The target is a VapC9 PIN-like domain-containing protein from the TACK group, possibly just one domain of it, with this sequence: MGETGLLVVLDTSILMLAVEHGIDLFGEISRLVPMLHKCVVLTSVYNELNNMSKSKSNKEKLLARAALKMVSKCEIVNFKENEGADDSILEFAKNNFRKVIVATNDAELRRKLRMLSIPVIYIRESNYLEMDGEVSW

The starting design is a 65-residue minibinder: EEVEIEVTASKGVTIDDLLDMIVEAFDENTEDGIATVTVYYLNFELELEIQRVNDDDEIEWYVID

Backbone model:
Amino acid sequence: MGETGLLVVLDTSILMLAVEHGIDLFGEISRLVPMLHKCVVLTSVYNELNNMSKSKSNKEKLLARAALKMVSKCEIVNFKENEGADDSILEFAKNNFRKVIVATNDAELRRKLRMLSIPVIYIRESNYLEMDGEVSW
Amino acid sequence: EEVEIEVTASKGVTIDDLLDMIVEAFDENTEDGIATVTVYYLNFELELEIQRVNDDDEIEWYVID
């Protein structure tokens, strides 16, 4: 898809925080990315959420189940499942340079992505989404 | 004896607020046991089973399954 649109890769942190604070994640992403795009969840992140959905903690279980409902509106992509979620996201973004935006609230992952000039969407003030970087393709 | 409870949360309701709403609805509508709770949250529908347990006069409840 040369003119097909952007991939917005979501990690566990942004999904869980969006649920926790009642944020319309997909509406906010569409506001920040007004061009053609689709939301992607890597299998490493899906597996993390699935494990958390079986947690003994009432709150974690509810958060994860709600996050998994959000994932059902995303494309799940099998990519380097044997690596940790952060590493798989970094490699996916490198392999899809200029096609990928990453949505995460993990400060270290954000720092690494920005060093690679990959735009990062994050939740600001527990209230709304903002983009660090820009799409210039 | 399964009790069905519906909880609706609008945009901006936190998960902690939602948990409080679920507990309050469960306490109002059922004694000890299991209830099926349907939660309408943002654009999602979640179905939960919640178990209320009275153990030595300490009431606890759990999202099960």
């Amino acid at each position: 898809m040369g003119e097909t649109g952007l991939l917005v890769v979501l990690d566990t942190s942004i999904l869980m925080l969006a649920v926790e604070h009642g944020i319309d994640l997909f509406g906010e992403i569409s506001r920040l990315v007004p061009m053609l795009h689709k939301c992607v969840v890597l299998t490493s992140v899906y597996n993390e959420l699935n494990n958390m959905s079986k947690s003994k903690s009432n709150k974690e279980k509810l958060l994860a189940r709600a996050a998994l409902k959000m994932v059902s509106k995303c494309e799940i992509v099998n990519f380097k499942e044997n690596e940790g979620a952060d590493d798989s996201i970094l490699e996916f973004a490198k392999n899809n340079f200029r096609k990928v935006i990453v949505a995460t609230n993990d400060a270290e992952l954000r720092r690494k992505l920005r060093m690679l000039s990959i735009p990062v969407i994050y939740i600001r003030e527990s209230n709304y989404l903002e983009m660090d970087g820009e799409v210039s393709w | 004896e399964e009790v069905e409870i519906e909880v609706t949360a609008s945009k901006g309701v936190t998960i902690d607020d939602l948990l409080d709403m679920i507990v309050e609805a469960f306490d109002e509508n059922t004694e000890d046991g299991i209830a099926t709770v349907t939660v309408y949250y943002l654009n999602f529908e979640l179905e939960l089973e919640i178990q209320r347990v009275n153990d030595d006069d300490e009431i606890e409840w759990y999202v099960i399954d």

The site on the target has two parts. One runs from Ala18 to Asp24, where a helix ends in a loop. The other is a helical stretch from Asn58 to Lys73, where Leu62, Leu63, Ala66 and Met70 lie among lysines and Arg65. The binder meets the site with its first helix, several strands and nearby loops.

Each trial makes one or two replacements in the running best, which at first is the starting design. All structures and binding outcomes here are predicted by computation, not measured.

## Trial 1: Ile15→Gln

It would seem from the prediction that Ile15→Gln leaves affinity for the target far lower. Ile15, in the binder's first helix, nestles against the target's Glu20, Lys59, Leu62 and Leu63, and its backbone hydrogen-bonds to that of Glu20. With glutamine there, the binder cannot be placed reliably on the target. Ile15 touches both parts of the site, so putting a polar amide against those leucines probably removes a central hydrophobic anchor. The starting design stays.

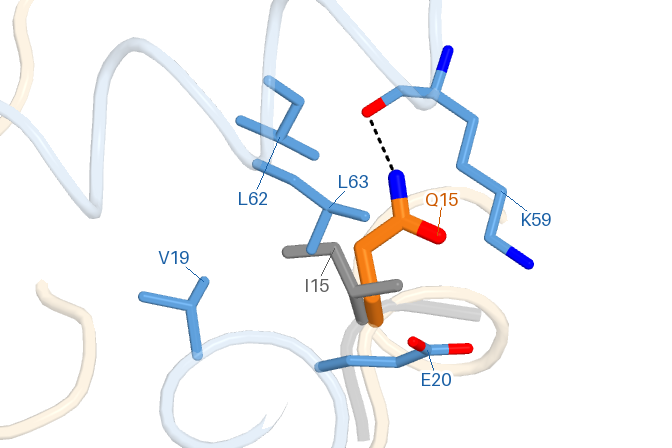
Binder Ile15→Gln with the target's Val19, Glu20, Lys59, Leu62 and Leu63, showing the old side chain in gray, the new one in orange and target residues in blue. The close-ups each come from a single predicted structure, whose polar contacts are dashed; the description keeps to bonds found in a majority of the models.

## Trial 2: Asp65→Phe

With Asp65→Phe, binding to the target drops, per model. Asp65 is the binder's last residue, and its backbone hydrogen-bonds to the target's Arg65. The phenylalanine variant has no dependable modelled position, so its contacts cannot be read. A plausible explanation is that an acid suits this positively charged patch better than a nonpolar ring does. Asp65 stays.

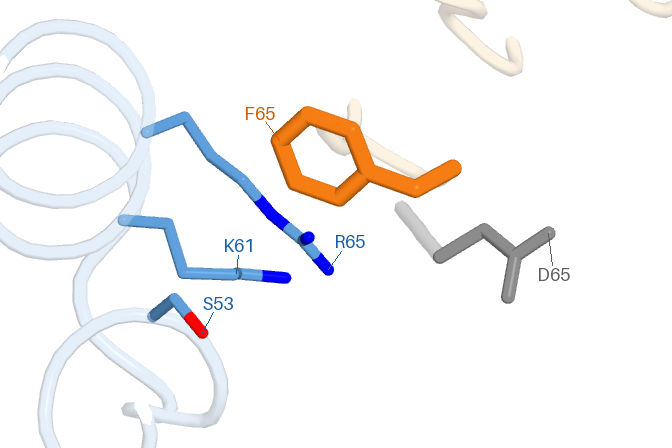
Binder Asp65→Phe near the target's Ser53, Lys61 and Arg65.

## Trial 3: Tyr62→Ala

The Tyr62→Ala variant is expected to keep roughly the affinity of the running best. This position in the binder's fourth strand only grazes the target's Asn58, with either side chain. Elsewhere, the binder's Leu18 takes over from Leu48 in touching the target's Leu62, and a hydrogen bond forms to the target's Lys69 while one to its Gly22 is lost. The ring appears to contribute little, but removing it brings no advantage, so Tyr62 stays.

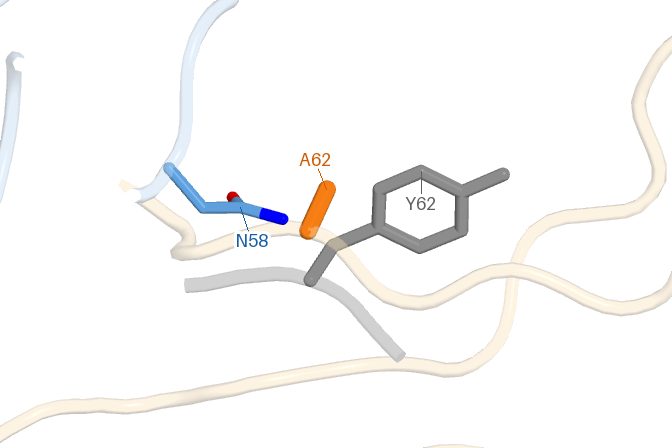
Binder Tyr62→Ala beside the target's Asn58.

## Trial 4: Leu19→Met

The binder bearing Leu19→Met outperforms the running best in predicted binding. In the first helix, Leu19 lies against the target's Lys59 and Leu62, whereas Met19 keeps only Lys59. The contacts alone do not explain the gain. Methionine is unbranched and flexible, and it may settle more comfortably along the hydrocarbon stem of the lysine. Met19 is carried forward.

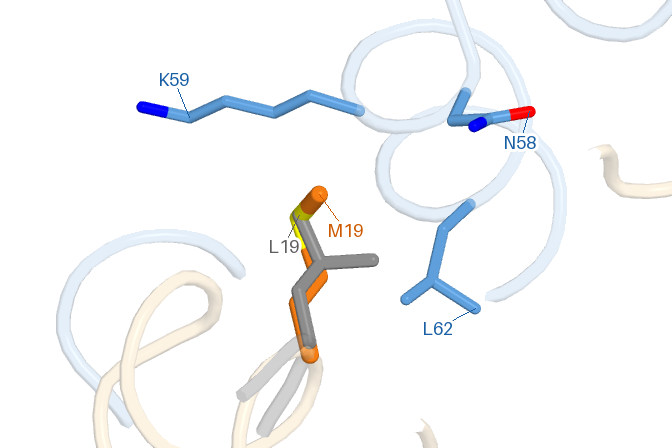
Binder Leu19→Met with the target's Asn58, Lys59 and Leu62.

## Trial 5: Val63→Ile

The Val63→Ile variant's computed affinity for the target, compared with that of the running best, is higher. Both residues, in the binder's fourth strand, rest against the target's Asn58 and Lys61 and hydrogen-bond to them through the backbone. The binder's Met19 now reaches Asn58 too. Isoleucine keeps the branched shape that strands favor and adds one carbon, which may fill the space more snugly. Ile63 joins Met19 in the running best.

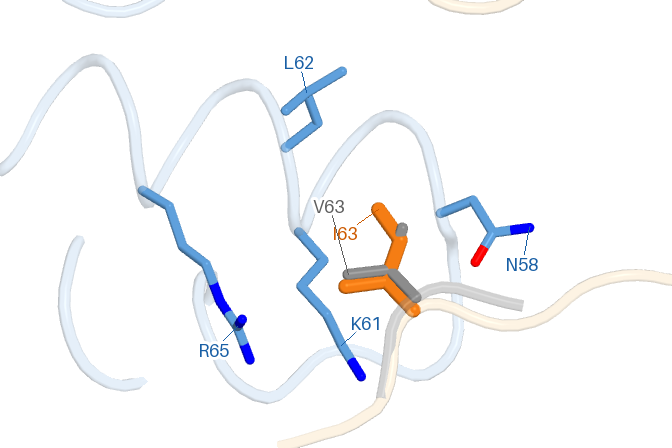
Binder Val63→Ile with the target's Asn58, Lys61, Leu62 and Arg65.

## Trial 6: Met19→Gln + Leu46→Tyr

Introduce Met19→Gln + Leu46→Tyr and what you get is a decline in predicted binding. Gln19 keeps the target's Lys59 but trades Asn58 for Leu62, bringing a polar group to a nonpolar partner. Tyr46, in the third strand, covers the target's Ala66 and Lys69 as leucine does, and the neighboring Glu45 gains a backbone hydrogen bond to Lys69. This trial alone cannot say which replacement is costly, and neither is kept.

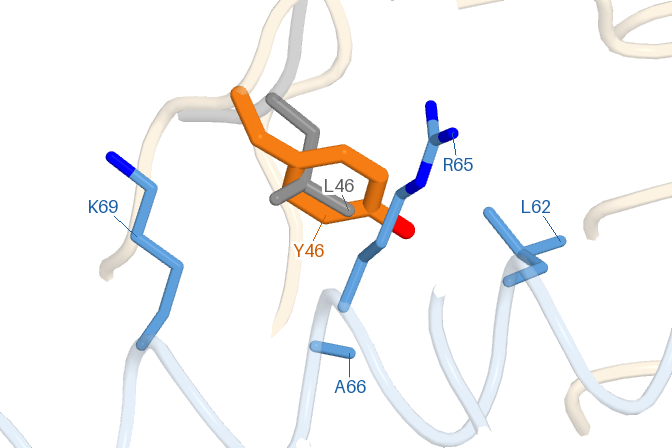
Binder Leu46→Tyr with the target's Leu62, Arg65, Ala66 and Lys69.

## Trial 7: Leu48→Gln

Leu48→Gln would seem to leave modelled affinity for the target lower. In the running best, this third-strand leucine only brushes the target's Leu62 and Arg65. Glutamine makes a hydrogen bond to Arg65, but such a bond must repay the cost of stripping water from both partners. Here it may be worth less than a nonpolar neighbor for Leu62. Leu48 stays.

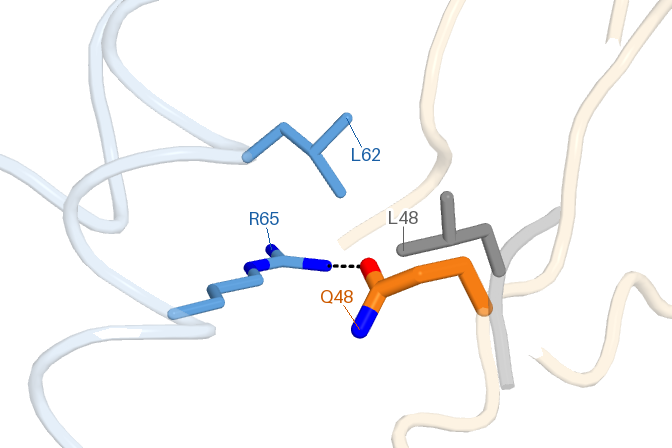
Binder Leu48→Gln beside the target's Leu62 and Arg65.

## Trial 8: Leu48→Gln + Asp65→Met

With Leu48→Gln + Asp65→Met, binding to the target drops sharply, per model. Gln48 again hydrogen-bonds to the target's Arg65, and now presses against it and Leu62. In the running best, the binder's Asp65 forms salt bridges with the target's Lys61 and Arg65; methionine offers only a backbone hydrogen bond to Arg65. The decline is larger than with Leu48→Gln alone, which suggests that the terminal acid matters, as in trial 2. Both replacements are discarded.

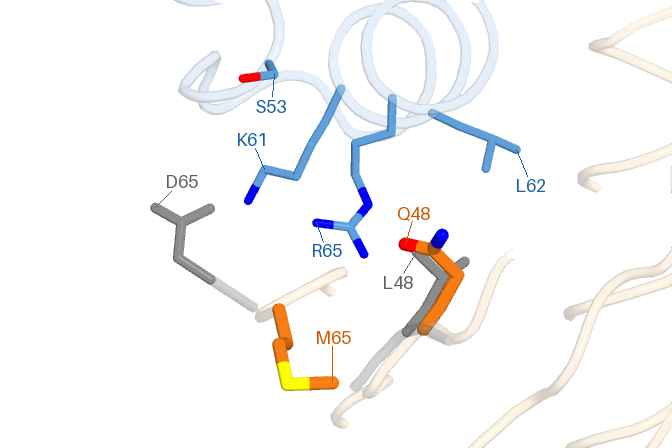
Binder Leu48→Gln + Asp65→Met with the target's Ser53, Lys61, Leu62 and Arg65.

## Trial 9: Met19→Asp + Ile64→Gln

The Met19→Asp + Ile64→Gln variant is predicted to lose a great deal of affinity for the target. Met19 lies along the target's Asn58 and Lys59, but the shorter Asp19 makes no lasting contact, despite the nearby positive charge. In the binder's tail, Ile64 only skims the target's Arg65, while Gln64 hydrogen-bonds to it through the backbone. Lost packing at position 19 is a plausible cause, though the two effects cannot be separated. The running best is unchanged.

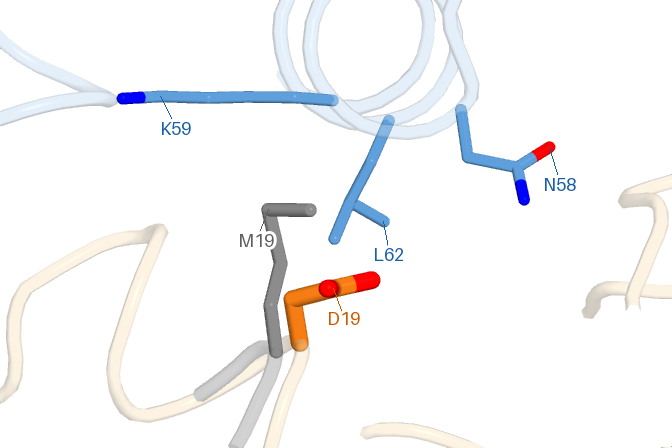
Binder Met19→Asp with the target's Asn58, Lys59 and Leu62.

## Trial 10: Leu46→Tyr

The binder bearing Leu46→Tyr underperforms the running best in modelled binding. As in trial 6, tyrosine keeps leucine's contacts with the target's Ala66 and Lys69, and the binder's Glu45 gains its backbone bond to Lys69. This replacement is therefore costly by itself, although the contacts do not show why. A rigid ring with a polar tip may fit over the small alanine less well than leucine does. Leu46 stays.

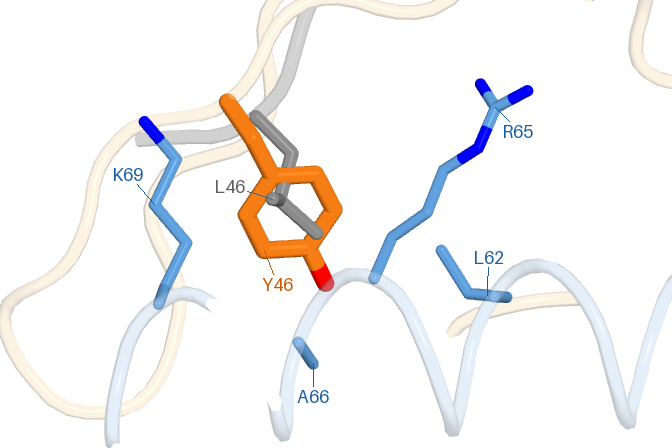
Binder Leu46→Tyr among the target's Leu62, Arg65, Ala66 and Lys69.

## Trial 11: Phe44→Leu

The Phe44→Leu variant's predicted affinity, compared with that of the running best, is higher. Phe44, in the third strand, leans on the target's Lys69, Met70 and Lys73. Leucine keeps Lys69 and Met70 and exchanges Lys73 for Ala66, while the binder's Asn43 gains a backbone hydrogen bond to Lys73. The smaller side chain may seat itself better on the nonpolar face of the target helix and let the adjoining loop approach. Leu44 is carried forward with Met19 and Ile63.

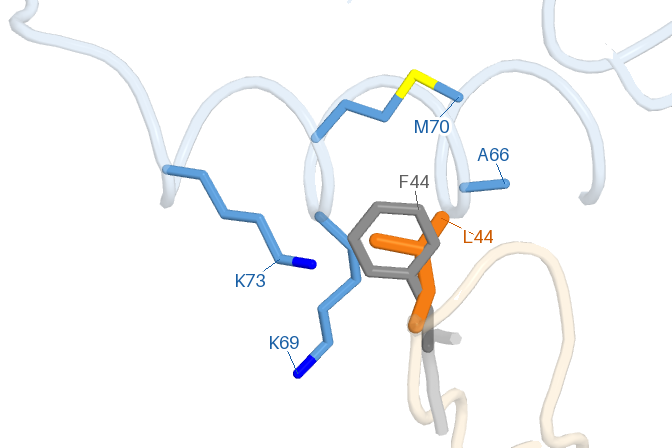
Binder Phe44→Leu with the target's Ala66, Lys69, Met70 and Lys73.

## Trial 12: Leu42→Phe + Leu46→Met

Introduce Leu42→Phe + Leu46→Met and the computed result is a decline in binding. The binder's Leu42, in a loop, sits on the target's Gly22, and phenylalanine spreads onto Ile23 and Asp24 as well. Met46 adds the target's Leu62 to the existing contacts with Ala66 and Lys69. Both side chains touch more of the target, so the extent of contact does not explain the outcome, and the pair does not reveal which is responsible. Both leucines stay.

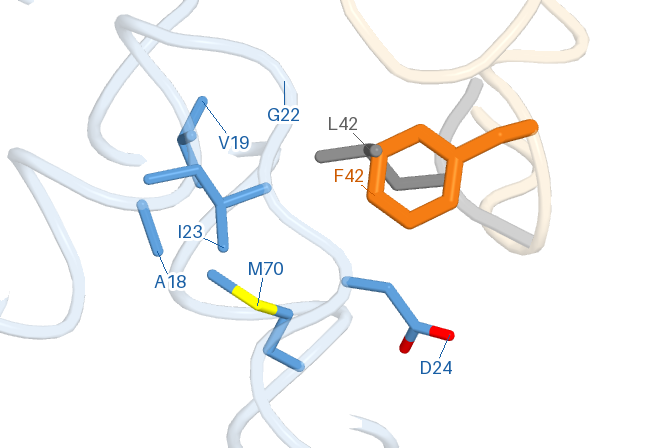
Binder Leu42→Phe with the target's Ala18, Val19, Gly22, Ile23, Asp24 and Met70.

## Trial 13: Val23→Glu

It would seem that Val23→Glu leaves predicted affinity about where it was. Position 23 is in the binder's first helix, and neither valine nor glutamate makes a persistent contact with the target. An added negative charge apparently does little without a partner in reach, even though the site is rich in lysine. Val23 stays.

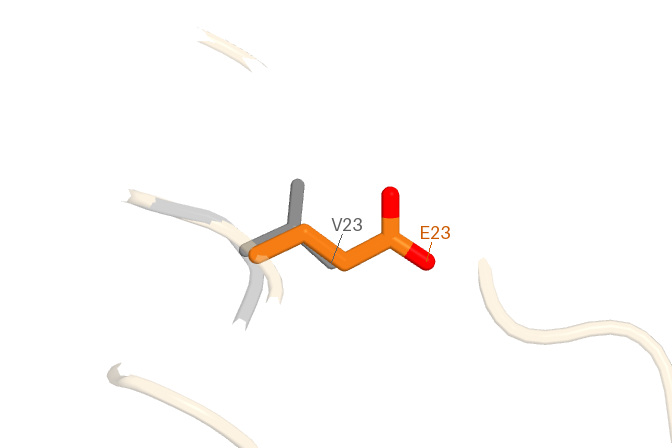
Binder Val23→Glu, with no target residue close enough to be drawn.

## Trial 14: Leu46→Gln

With Leu46→Gln, binding to the target falls, per model. Leucine sits firmly on the target's Ala66 and Lys69, while glutamine makes only glancing contact with them and with Leu62 and Arg65. The binder's Leu44 also loses its hold on Ala66, and the backbone bond from Glu45 to Lys69 appears once more without rescuing the design. Together with the tyrosine result, this suggests that position 46 needs a compact nonpolar side chain. Leu46 is retained.

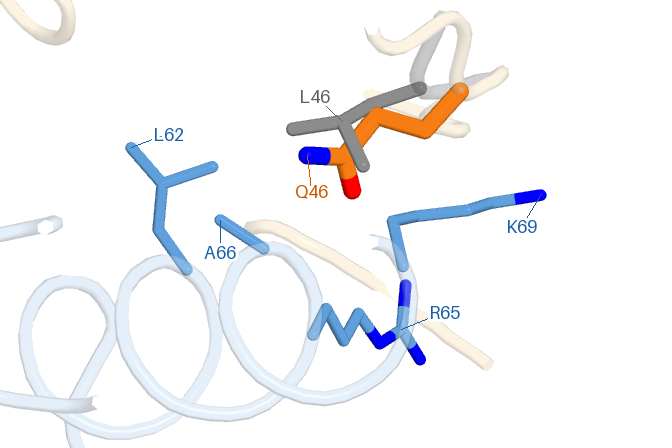
Binder Leu46→Gln with the target's Leu62, Arg65, Ala66 and Lys69.

## Trial 15: Asp16→Ser + Ile63→Asp

The Asp16→Ser + Ile63→Asp variant is expected to lose much of its affinity for the target. In the first helix, Asp16 forms a salt bridge with the target's Lys59, which serine hardly reaches. Asp63 gives up isoleucine's packing and backbone bonds with the target's Asn58 and Lys61, and instead lies against Arg65 in a salt bridge. The binder's Trp61 picks up a backbone bond to Lys61. These gains apparently fall well short of the losses, but the cost cannot be assigned to one replacement. Neither is kept.

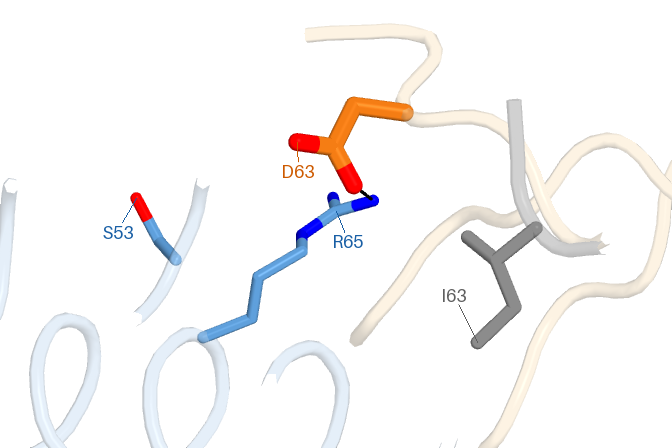
Binder Ile63→Asp near the target's Ser53 and Arg65, with the old binder laid onto the new pose.

## Trial 16: Leu42→Phe

The binder bearing Leu42→Phe underperforms the running best in computed binding. The ring again extends from the target's Gly22 to Ile23 and Asp24, and the binder's Ile64 gains a backbone hydrogen bond to the target's Arg65. The added contacts do not account for a decline; perhaps the ring crowds the target loop or shields Asp24 from water. This replacement could be enough to explain trial 12, leaving the effect of Met46 unresolved. Leu42 stays.

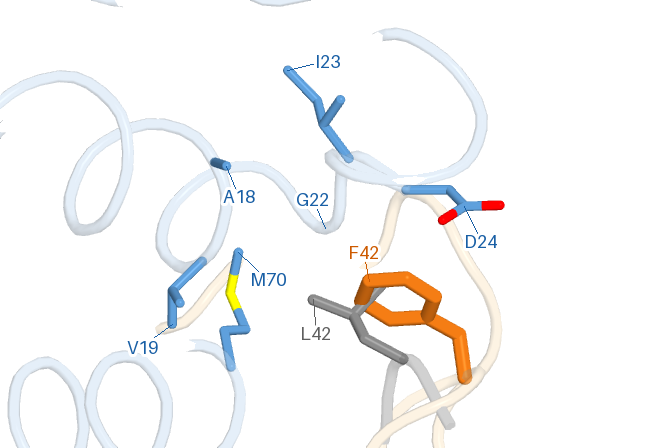
Binder Leu42→Phe beside the target's Ala18, Val19, Gly22, Ile23, Asp24 and Met70.

## Trial 17: Asn54→Tyr + Trp61→Tyr

Seemingly, the Asn54→Tyr + Trp61→Tyr variant's predicted affinity, compared with that of the running best, is higher. Position 54, in the third strand, makes no sustained target contact with either residue. In the fourth strand, Tyr61 keeps the backbone hydrogen bond to the target's Asn58 but loses tryptophan's packing against it. The contacts offer no explanation for the gain. An effect on the binder's own sheet is possible, but neither tyrosine can be credited alone. Both are carried forward.

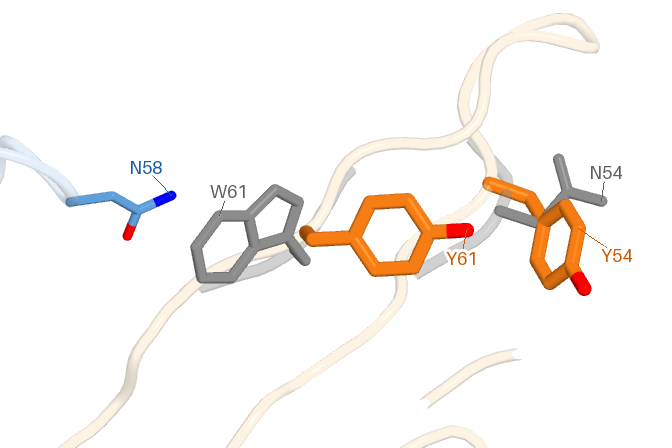
Binder Asn54→Tyr + Trp61→Tyr, shown with the target's Asn58.

## The resulting design

The best design overall is that of trial 17, carrying Leu19→Met + Phe44→Leu + Asn54→Tyr + Trp61→Tyr + Val63→Ile. It is predicted to bind far better than the starting design, and its interface is modelled with confidence.

Its sequence is: EEVEIEVTASKGVTIDDLMDMIVEAFDENTEDGIATVTVYYLNLELELEIQRVYDDDEIEYYIID

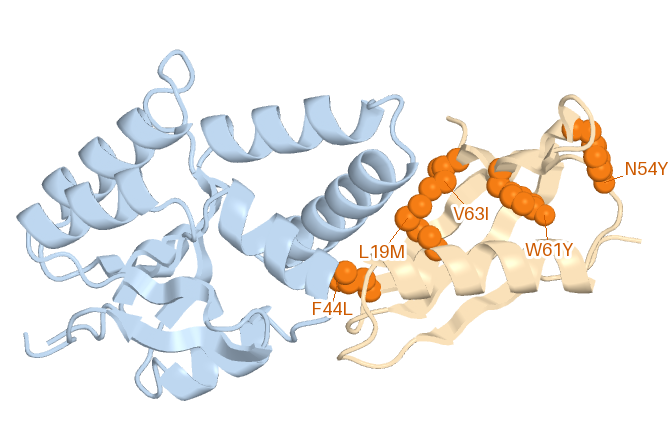
The final complex, with the target in pale blue, the binder in pale orange and the side chains that differ from the start as orange spheres.

## What this target wants from a binder

The predictions favor moderately sized, nonaromatic hydrophobic side chains along the target's helical face. Binder Ile15 appears to be an anchor against the target's Leu62 and Leu63. Leucines at binder positions 44, 46 and 48 cover the target's Leu62, Ala66, Lys69 and Met70, and Leu42 sits on its Gly22. Near the target's Asn58, Lys59 and Lys61, methionine is favored over leucine at binder position 19, and isoleucine over valine at 63.

Around this core, the predictions favor acids that can reach a positive partner: binder Asp65 for the target's Lys61 and Arg65, and probably Asp16 for its Lys59, although Asp16 is never replaced alone. Hydrogen bonds from binder Gly12, Ile15 and Tyr41 hold the backbone of the target's Val19, Glu20 and Gly22, while the backbones of binder residues 43, 45, 61 and 63 bond to the target helix. The tyrosines at 54 and 61 are favored as a pair, and binder positions 23 and 62 tolerate the changes tried.

The predictions argue against glutamine at binder positions 15, 46 and 48, aromatic rings at 42, 44 and 46, and a nonpolar residue at 65. Aspartate at 19 or 63 is also suspect, though each is tested only in a pair. On this surface, an extra hydrogen bond or a wider contact is no guarantee of better predicted binding, especially when it costs a well-fitted hydrophobic side chain.